# Designing an antibody against UPF0342 protein ABC1519

The target is UPF0342 protein ABC1519, from the bacterium Shouchella clausii. The site is a largely helical surface that mixes charged, polar and hydrophobic side chains, with the C-terminal tail at its edge.

Target sequence: MSNAYDKAHELKEALAETQEFKSLYDLHRQIDADDIAKKMLENFRKLQLDLQQKQMQGVQISEEEAQQAQQQFELVSQHELISKLMDAEQRLSVIITDLNKIITEPLERIYGEPPQEQ

Starting antibody Fv: VH: QVQLQQSGPRLVRPSQTLSLTCAISGDSIDKDPDILSWIRQSPSRGLEWLGRTYYGFNWRNDYAVSVKSRITVNPDTSRNQFTLQLNSVTPEDTALYYCARVEFEVEKGRIVQKHYWGQGTLVTVSS VL: QSALTQPASVSGSPGQSITISCTGTSSDIGSSDYVNWYQQHPDKAPKVLLYEVSKRPSGVSSRFSGSKSGNTASLTISGLQAEDQADYHCSSKTSSGKYVFGGGTKLTVL

The two are predicted to dock like this:
């Protein structure tokens, strides 16, 4: 008997076969094999996680912190592999946003369209 | 019918900040992975990309090297608009300024793009 | 100075096909999947004709086609018509994620 969870696992497998997912996966593998790119991405990712935690705690990010984050983004995005990774992330986010709208469509019949806070 | 409507001053003095607003009607930009850009055009330099803001799991700003020390592009999803601020302007910043939007949609499992441009705002920088 | 090189002008007669080139380097055209073409009539904003080298947005005539070989992207307009008289621009997303434009090409329909 097929249920929502069986279908979700089928969706998971289909998502993994999309070109958008494969591109992101392959770019992470290439970055992991490049010591310079890997370190650049790890440092940037750590900074983003720190800022995300402050926002979740309601701590306001200072202008100095925002400028530092922008400078780091500009530095890492100059690397070709990291620039391509950011493109792949943007493309995959299109797919994920669309799938989420499909999954939540029944809720819109009951409550109206919910705010999209992710 | 999606439209981009630009607003802002047409005359700015040297050393001041140029601020332009691009309002989007007929669609919402909140949480969609759109690309929101500013481009300018002048007879001497042609079309020149200034920067963009876009959503890809978080908001990101990407700016042209020539202006990166002076530019800010901000989304304002609550007002369904985005802005350009260009600090410390000189007469070389005189140009026709455009806002542009790339909307990404999924059609039959494929990502397609819709492109929108504002009509332009001619900004003169002079004393 | 434009980062991408386009011819300053091209001309053709109605019904002909013409090709406009956009040449850069390996980092701005050669490695890029994100080459766009724009049509701009006088006193109007650019209109996107092609994105990602060869993809047409809805509503753009199939007379417009695009390709890329090496460091050169090309826009081909087949069945040239009077309304095709305009400026044509190319752009590309470089390997560092920045966008650059060509200098533009004025197409005259004779």
């Amino acid at each position: 008997m097929s249920n929502a969870y069986d279908k979700a696992h089928e969706l998971k497998e289909a998502l993994a076969e999309t070109q958008e997912f494969k591109s992101l996966y392959d770019l992470h593998r290439q970055i992991d094999a490049d010591d310079i790119a890997k370190k650049m991405l790890e440092n940037f990712r750590k900074l983003q996680l720190d800022l995300q935690q402050k926002q979740m705690q309601g701590v306001q990010i200072s202008e100095e912190e925002a400028q530092q984050a922008q400078q780091q983004f500009e530095l890492v995005s100059q690397h070709e592999l990291i620039s391509k990774l950011m493109d792949a992330e943007q493309r995959l986010s299109v797919i994920i946003t669309d799938l989420n709208k499909i999954i939540t469509e029944p809720l819109e019949r009951i409550y109206g369209e919910p705010p999209q806070e992710q | 019918q999606v439209q981009l409507q630009q607003s802002g001053p047409r005359l700015v003095r040297p050393s001041q900040t140029l601020s332009l607003t691009c309002a989007i009607s007929g669609d919402s930009i909140d949480k969609d992975p759109d690309i929101l850009s500013w481009i300018r055009q002048s007879p001497s330099r042609g079309l020149e990309w200034l920067g963009r803001t876009y959503y890809g799991f978080n908001w990101r700003n990407d700016y042209a090297v020539s202006v990166k020390s002076r530019i800010t592009v901000n989304p304002d999803t609550s007002r369904n608009q985005f802005t350009l601020q260009l600090n410390s302007v000189t007469p070389e910043d005189t140009a026709l300024y455009y806002c542009a939007r790339v909307e990404f949609e999924v059609e039959k499992g494929r990502i397609v793009q819709k492109h929108y441009w504002g009509q332009g705002t001619l900004v003169t920088v002079s004393s | 100075q434009s980062a991408l090189t386009q011819p300053a002008s091209v001309s053709g007669s109605p019904g002909q096909s013409i090709t406009i080139s956009c040449t850069g380097t390996s980092s701005d055209i050669g490695s890029s999947d994100y080459v766009n073409w724009y049509q701009q009539h006088p006193d109007k904003a650019p209109k996107v004709l092609l994105y990602e080298v060869s993809k047409r947005p809805s509503g753009v005539s199939s007379r417009f086609s695009g390709s890329k070989s090496g460091n050169t992207a090309s826009l081909t307009i087949s069945g040239l018509q009077a309304e095709d008289q305009a400026d044509y621009h190319c752009s590309s997303k470089t390997s560092s994620g920045k966008y650059v434009f060509g200098g533009g090409t004025k197409l005259t329909v004779l």

Nothing here is measured: every structure and every effect on binding is a computed prediction. Residues are numbered sequentially along each chain, not by an antibody scheme. Binder residues are introduced as heavy-chain or light-chain, and the residues they contact are always the target's. Each round applies script-chosen substitutions to the best design so far and is compared with it; only rounds that rank better carry forward.

## The helical face and its rim

Round 1. What happens with heavy-chain Lys31→His and light-chain Ser95→Lys, where the old residues rest against Glu117 and Glu80, respectively?

Result: Predicted binding is reduced. The new lysine still meets Glu80, but the histidine only grazes Thr97. Heavy-chain Asp32 also loses its salt bridge to Lys101, suggesting a disturbed CDR-H1 loop.

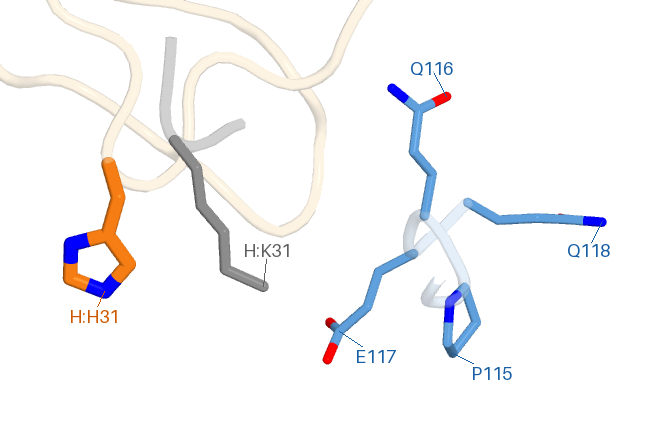
Heavy-chain Lys31→His, with the old side chain gray, the new one orange and target Pro115 through Gln118 blue. The close-ups each come from a single predicted structure, whose polar contacts are dashed; the description keeps to bonds found in a majority of the models.

Round 2. Heavy-chain Asn61 hydrogen-bonds through its backbone to Gln70, Phe104 covers Gln90 and Val94, and Val106 touches Asp98. How do Asn61→Tyr, Phe104→Trp and Val106→His fare?

Result: The design ranks far worse. The histidine hydrogen-bonds to Asp98, but the tryptophan loses Gln90 and the binder shifts, perhaps to accommodate the larger side chains.

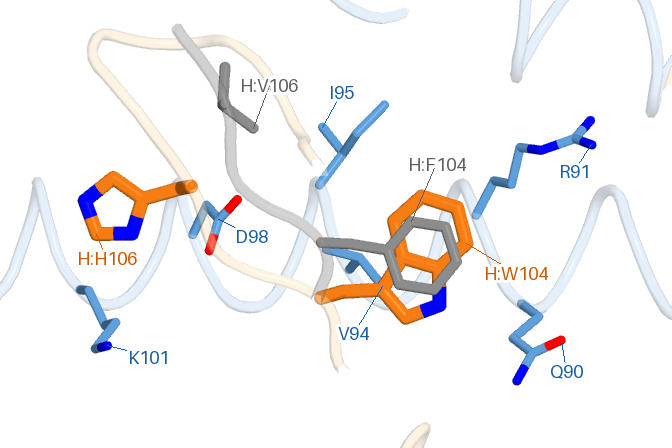
Heavy-chain Val106→His and Phe104→Trp, with target Gln90, Val94 and Asp98.

Round 3. What follows from heavy-chain Tyr54→Trp, Tyr55→Thr and Phe104→Ser, plus light-chain Tyr34→His? The original heavy-chain rings gather around Gln90, while the light-chain tyrosine meets Asp87.

Result: Predicted binding is greatly reduced. The binder cannot be placed reliably, so contacts do not reveal which substitution matters.

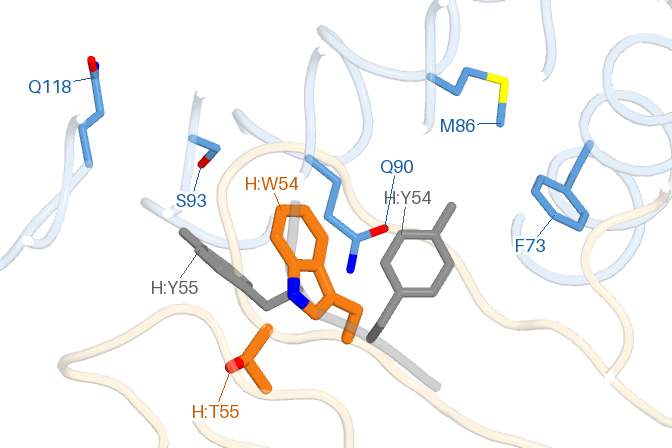
Heavy-chain Tyr54→Trp and Tyr55→Thr, with target Met86, Gln90 and Ser93.

Round 4. Heavy-chain Pro33 lies against Ser93, Val94 and Thr97, its backbone hydrogen-bonded to Gln90. What if Pro33→Tyr joins heavy-chain Tyr54→Ser, beside Gln90, and light-chain Ser95→Tyr, beside Glu80?

Result: The combination is predicted to be severely damaging. No dependable arrangement of the complex emerges, leaving the cause open.

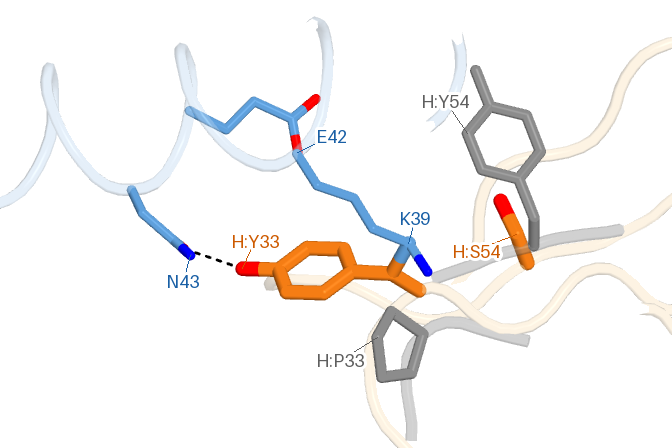
Heavy-chain Pro33→Tyr and Tyr54→Ser, the old binder overlaid on the new pose, with target Lys39, Glu42 and Asn43.

Round 5. How about heavy-chain Lys31→Phe, Tyr55→His and Ile111→Leu with light-chain Lys93→Gly? In order, the old residues touch Glu117, brush Gln90 and Ser93, nestle among Glu20, Arg91, Val94 and Ile95, and form a salt bridge with Asp87.

Result: This ranks far worse, and its placement is uncertain. Removing a charge pair and reshaping a well-surrounded hydrophobic residue are both plausible costs.

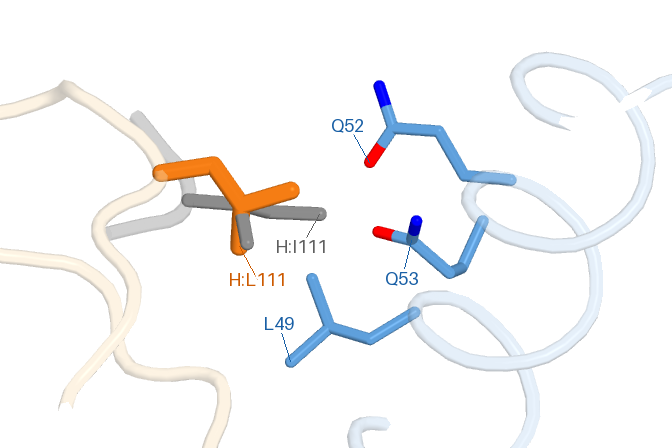
Heavy-chain Ile111→Leu in overlay, with target Leu49, Gln52 and Gln53.

Round 6. Heavy-chain Pro33, Tyr55 and Phe104 surround Gln90, while light-chain Ser96 skims Ser77, Gln78 and Ser83. What do Pro33→Ala, Tyr55→Gln, Phe104→Leu and Ser96→Ile do?

Result: They reduce predicted binding. The leucine keeps the phenylalanine's partners and the isoleucine reaches Gln78, but the alanine scarcely meets the helix. That lost packing may outweigh the gains.

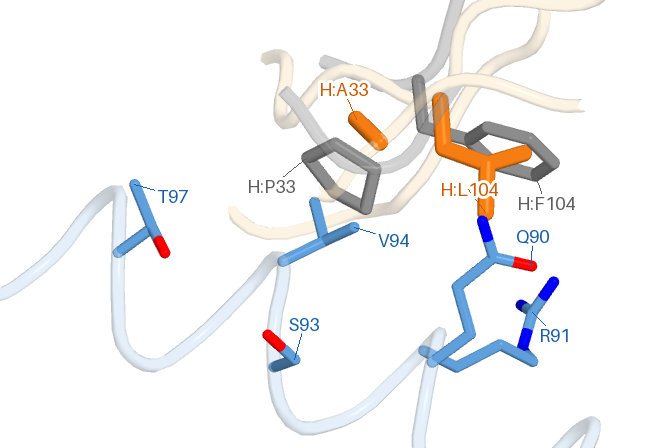
Heavy-chain Phe104→Leu and Pro33→Ala, with target Gln90, Ser93, Val94 and Thr97.

Round 7. What comes of heavy-chain Lys31→Phe and Val112→Thr with light-chain Ser96→Asn? The lysine touches Glu117, the valine has no lasting partner, and the serine lies loosely near Gln78.

Result: The variant ranks worse. None of the new side chains engages firmly, and heavy-chain Pro33 slips off Ser93 and Thr97, a possible reason.

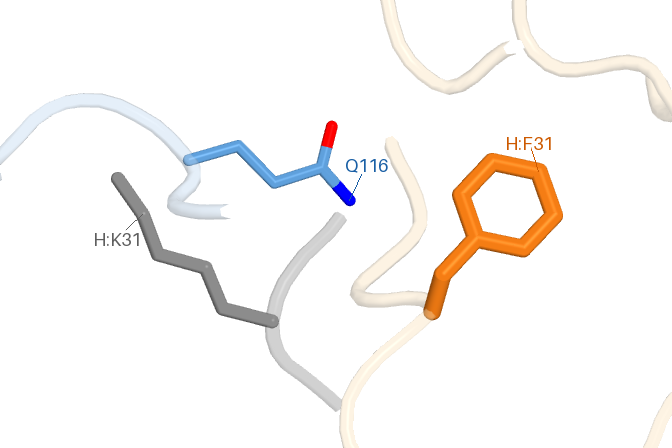
Heavy-chain Lys31→Phe in overlay, with target Gln116.

Round 8. Heavy-chain Phe57 leans on Glu89 and Ser93, and Ile111 sits by Arg91 and Ile95. How do Phe57→Ile and Ile111→Tyr fare alongside heavy-chain Lys31→Thr, by Glu117, and light-chain Ser96→Thr, near Gln78?

Result: Predicted binding is sharply reduced. Tyrosine may be too bulky for the isoleucine's niche, but there is no trustworthy structure to check.

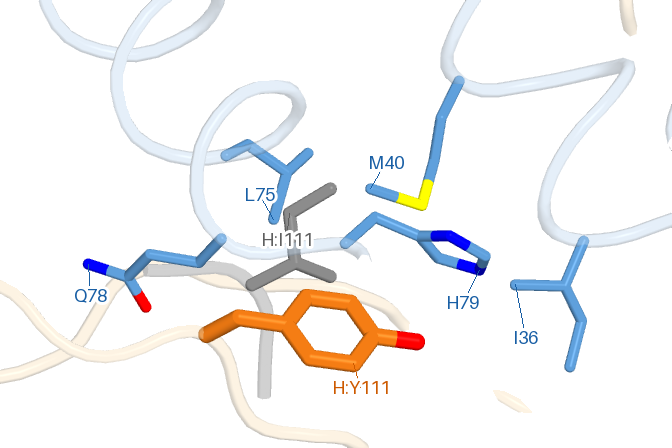
Heavy-chain Ile111→Tyr in overlay, with target Met40, Leu75 and His79.

## CDR-H1, CDR-H2 and the light-chain edge

Round 9. What is the effect of heavy-chain Asp30→Thr, Lys31→Phe and Pro33→Lys? The aspartate grazes Gln116, the lysine touches Glu117, and the proline meets Gln90, Ser93, Val94 and Thr97.

Result: Predicted binding is improved, and all three carry forward. Heavy-chain Lys33 lies along Val94 and Thr97 and forms a salt bridge with Asp98. The threonine settles against Gln116, and heavy-chain Tyr55 gains a backbone hydrogen bond to Ser93. Lysine's hydrocarbon stem and charged tip plausibly suit a hydrophobic patch beside an acid, though its contribution is not isolated.

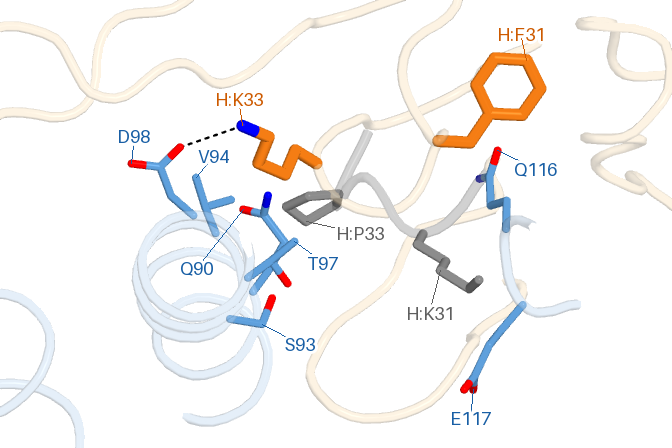
Heavy-chain Pro33→Lys and Lys31→Phe, with target Val94, Thr97, Asp98 and Gln116.

Round 10. Heavy-chain Gly56 lightly contacts Glu89, Gln90 and Ser93, and light-chain Ser96 skims the Gln78 region. What happens with Gly56→Lys and Ser96→Arg?

Result: The pair ranks far worse. The new lysine pairs with Glu89 and the arginine meets Gln78, but the binder moves and heavy-chain Lys33 loses its bridge to Asp98. The added charge pair seems to cost the existing fit.

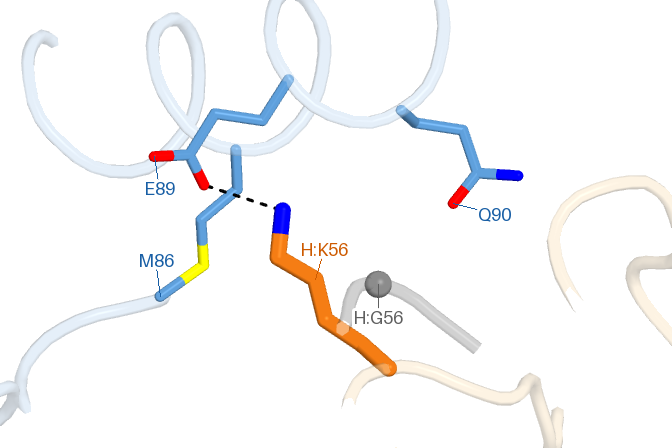
Heavy-chain Gly56→Lys in overlay, with target Met86, Glu89 and Gln90.

Round 11. What about neutral amides at those same positions, heavy-chain Gly56→Asn and light-chain Ser96→Gln?

Result: These too are predicted to be very damaging, with no reliable placement. The glycine's position may leave little room for a side chain, although both rounds also alter the light chain.

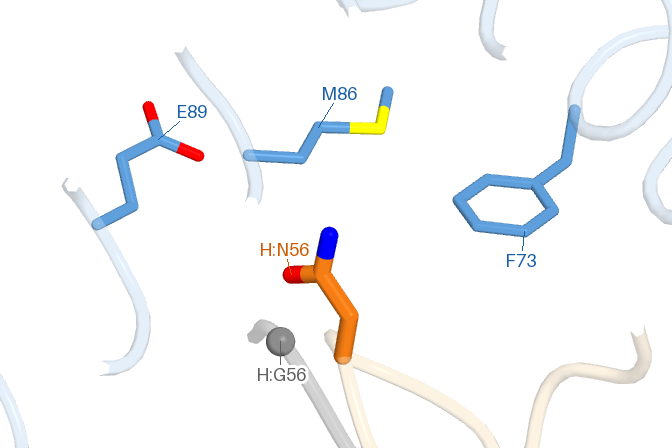
Heavy-chain Gly56→Asn in overlay, with target Phe73, Met86 and Glu89.

Round 12. Heavy-chain Arg60 contacts Phe73 and Met86 and forms a salt bridge with Glu89; light-chain Tyr34 rests on Asp87. How do Arg60→Tyr and Tyr34→Glu fare with heavy-chain Ile29→Arg, near Gln116, and light-chain Ser96→Asn, near Gln78?

Result: The design ranks worse. The new tyrosine meets Ala69 and Phe73 and the arginine meets Gln116, but the binder shifts, again breaking the bridge to Asp98. The glutamate loses Asp87, possibly through repulsion between like charges.

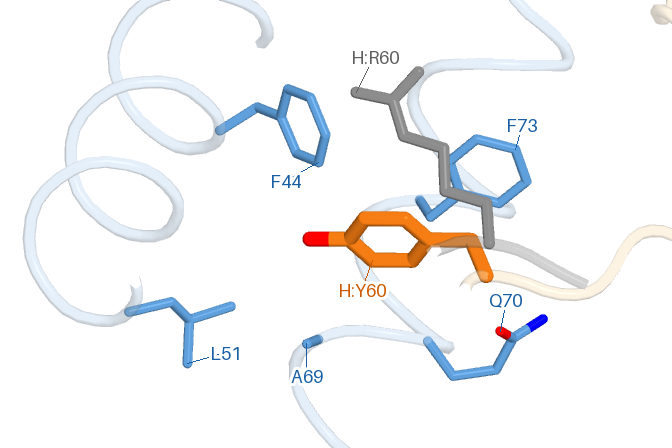
Heavy-chain Arg60→Tyr in overlay, with target Phe44, Ala69 and Phe73.

Round 13. What do heavy-chain Ile29→Arg and Asp32→Leu do? Both old residues graze Gln116, and the aspartate also brushes Thr97.

Result: The pair is predicted to be advantageous and is kept. The leucine rests against Thr97, while the arginine remains peripheral. Packing against threonine's methyl group may help, as may removing negative charge near target Asp98, but the substitutions are not tested separately.

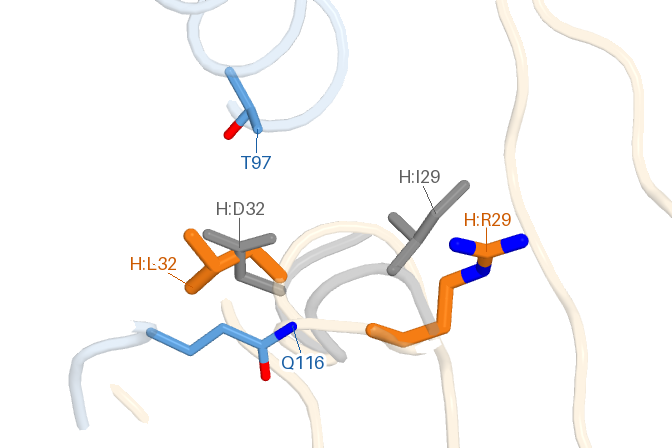
Heavy-chain Asp32→Leu and Ile29→Arg, with target Thr97 and Gln116.

## Around target Phe73 and Val94

Round 14. What if heavy-chain Arg60→Tyr, Lys108→Asp and Arg110→Glu accompany light-chain Ser96→Asn? The first arginine engages Phe73, Met86 and Glu89, the next two residues lack steady partners, and the serine now rests on Gln78.

Result: Predicted binding is slightly improved, and all four carry forward. The tyrosine lies against Phe44 and Phe73 and hydrogen-bonds to Arg45 and Gln48, which may offset the lost salt bridge. The asparagine keeps Gln78, and the new acids find no lasting contact. The same tyrosine and asparagine appear in round 12, so their surroundings probably matter.

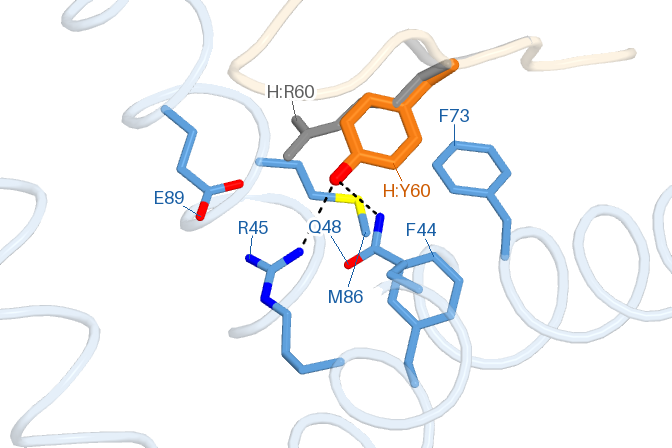
Heavy-chain Arg60→Tyr, with target Phe44, Arg45, Gln48 and Phe73.

Round 15. How does heavy-chain Tyr60→Arg, at that aromatic patch, fare with heavy-chain Lys33→Ala and Phe104→Tyr and light-chain Lys93→Arg? The lysines pair with Asp98 and Asp87, respectively, and the phenylalanine covers Gln90, Arg91 and Val94.

Result: It ranks worse. The light-chain arginine preserves its salt bridge, but the alanine retains only Val94 and the new tyrosine loses Arg91. Heavy-chain Arg60 regains Glu89 yet sits near the positive Arg45. That repulsion and the missing bridge to Asp98 are likely costs.

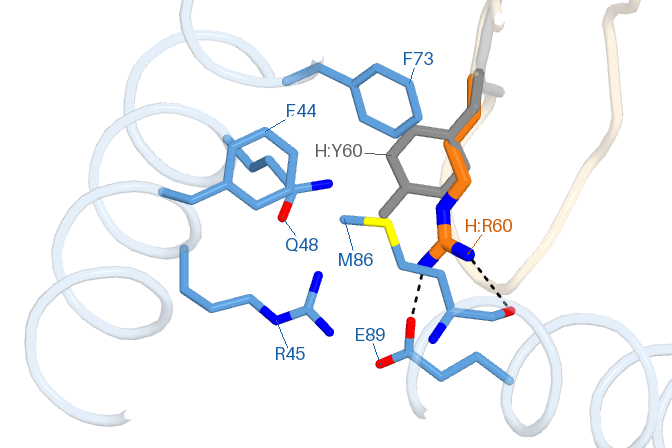
Heavy-chain Tyr60→Arg, with target Arg45, Phe73, Met86 and Glu89.

Round 16. Heavy-chain Tyr55 holds Ser93 by packing and a backbone hydrogen bond, while Phe104 covers Gln90, Arg91 and Val94. What follows from Tyr55→Asn and Phe104→Gln?

Result: Predicted binding is greatly reduced. The asparagine has no steady partner, the glutamine keeps only Val94, and the binder shifts. Smaller polar amides apparently cannot replace the rings' broad packing surfaces.

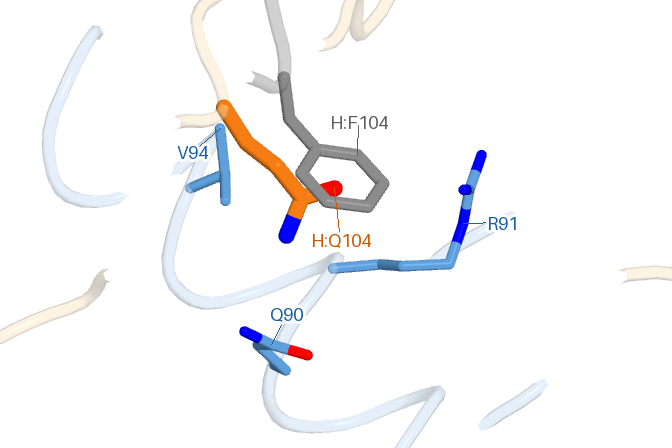
Heavy-chain Phe104→Gln, with target Gln90, Arg91 and Val94.

## The whole interface

The best design overall comes from round 14 and includes the substitutions of rounds 9 and 13. It ranks far better than the start, with a confidently predicted interface.

Final sequence: VH: QVQLQQSGPRLVRPSQTLSLTCAISGDSRTFLKDILSWIRQSPSRGLEWLGRTYYGFNWYNDYAVSVKSRITVNPDTSRNQFTLQLNSVTPEDTALYYCARVEFEVEDGEIVQKHYWGQGTLVTVSS VL: QSALTQPASVSGSPGQSITISCTGTSSDIGSSDYVNWYQQHPDKAPKVLLYEVSKRPSGVSSRFSGSKSGNTASLTISGLQAEDQADYHCSSKTSNGKYVFGGGTKLTVL

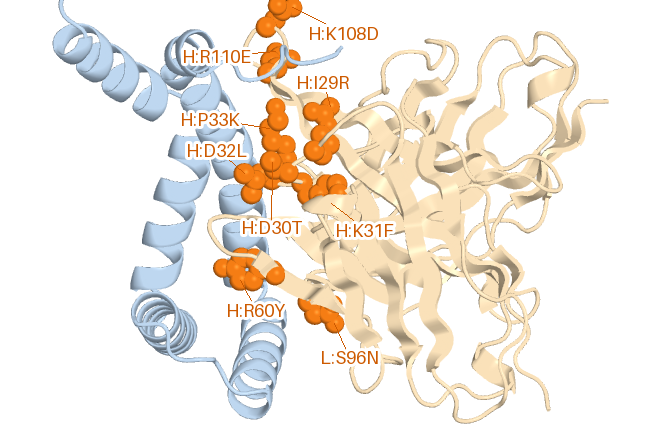
The final complex, with the target pale blue, the binder pale orange and side chains that differ from the start as orange spheres.

Along the target's helix from Asp87 to Asp98, the predictions favor hydrophobic packing flanked by complementary charges. On the heavy chain, that means a long positive side chain at position 33 for Asp98, leucine at 32 for Thr97, aromatic rings at 54, 55, 57 and 104, and compact hydrophobic residues at 106 and 111. Light-chain Glu52 pairs with Arg91, while light-chain Tyr34 and Lys93 meet Asp87. Beside this helix, heavy-chain Tyr60 suits a mixed aromatic and polar patch, though its round brings only a slight predicted gain.

The predictions disfavor designs that replace heavy-chain Tyr54, Tyr55, Gly56, Phe104 or Ile111, shrink heavy-chain position 33 to alanine, or put an acid beside target Asp87. Because every round combines substitutions, these preferences are inferences. Overall, the predictions favor adding contacts while the binder stays seated on the helix.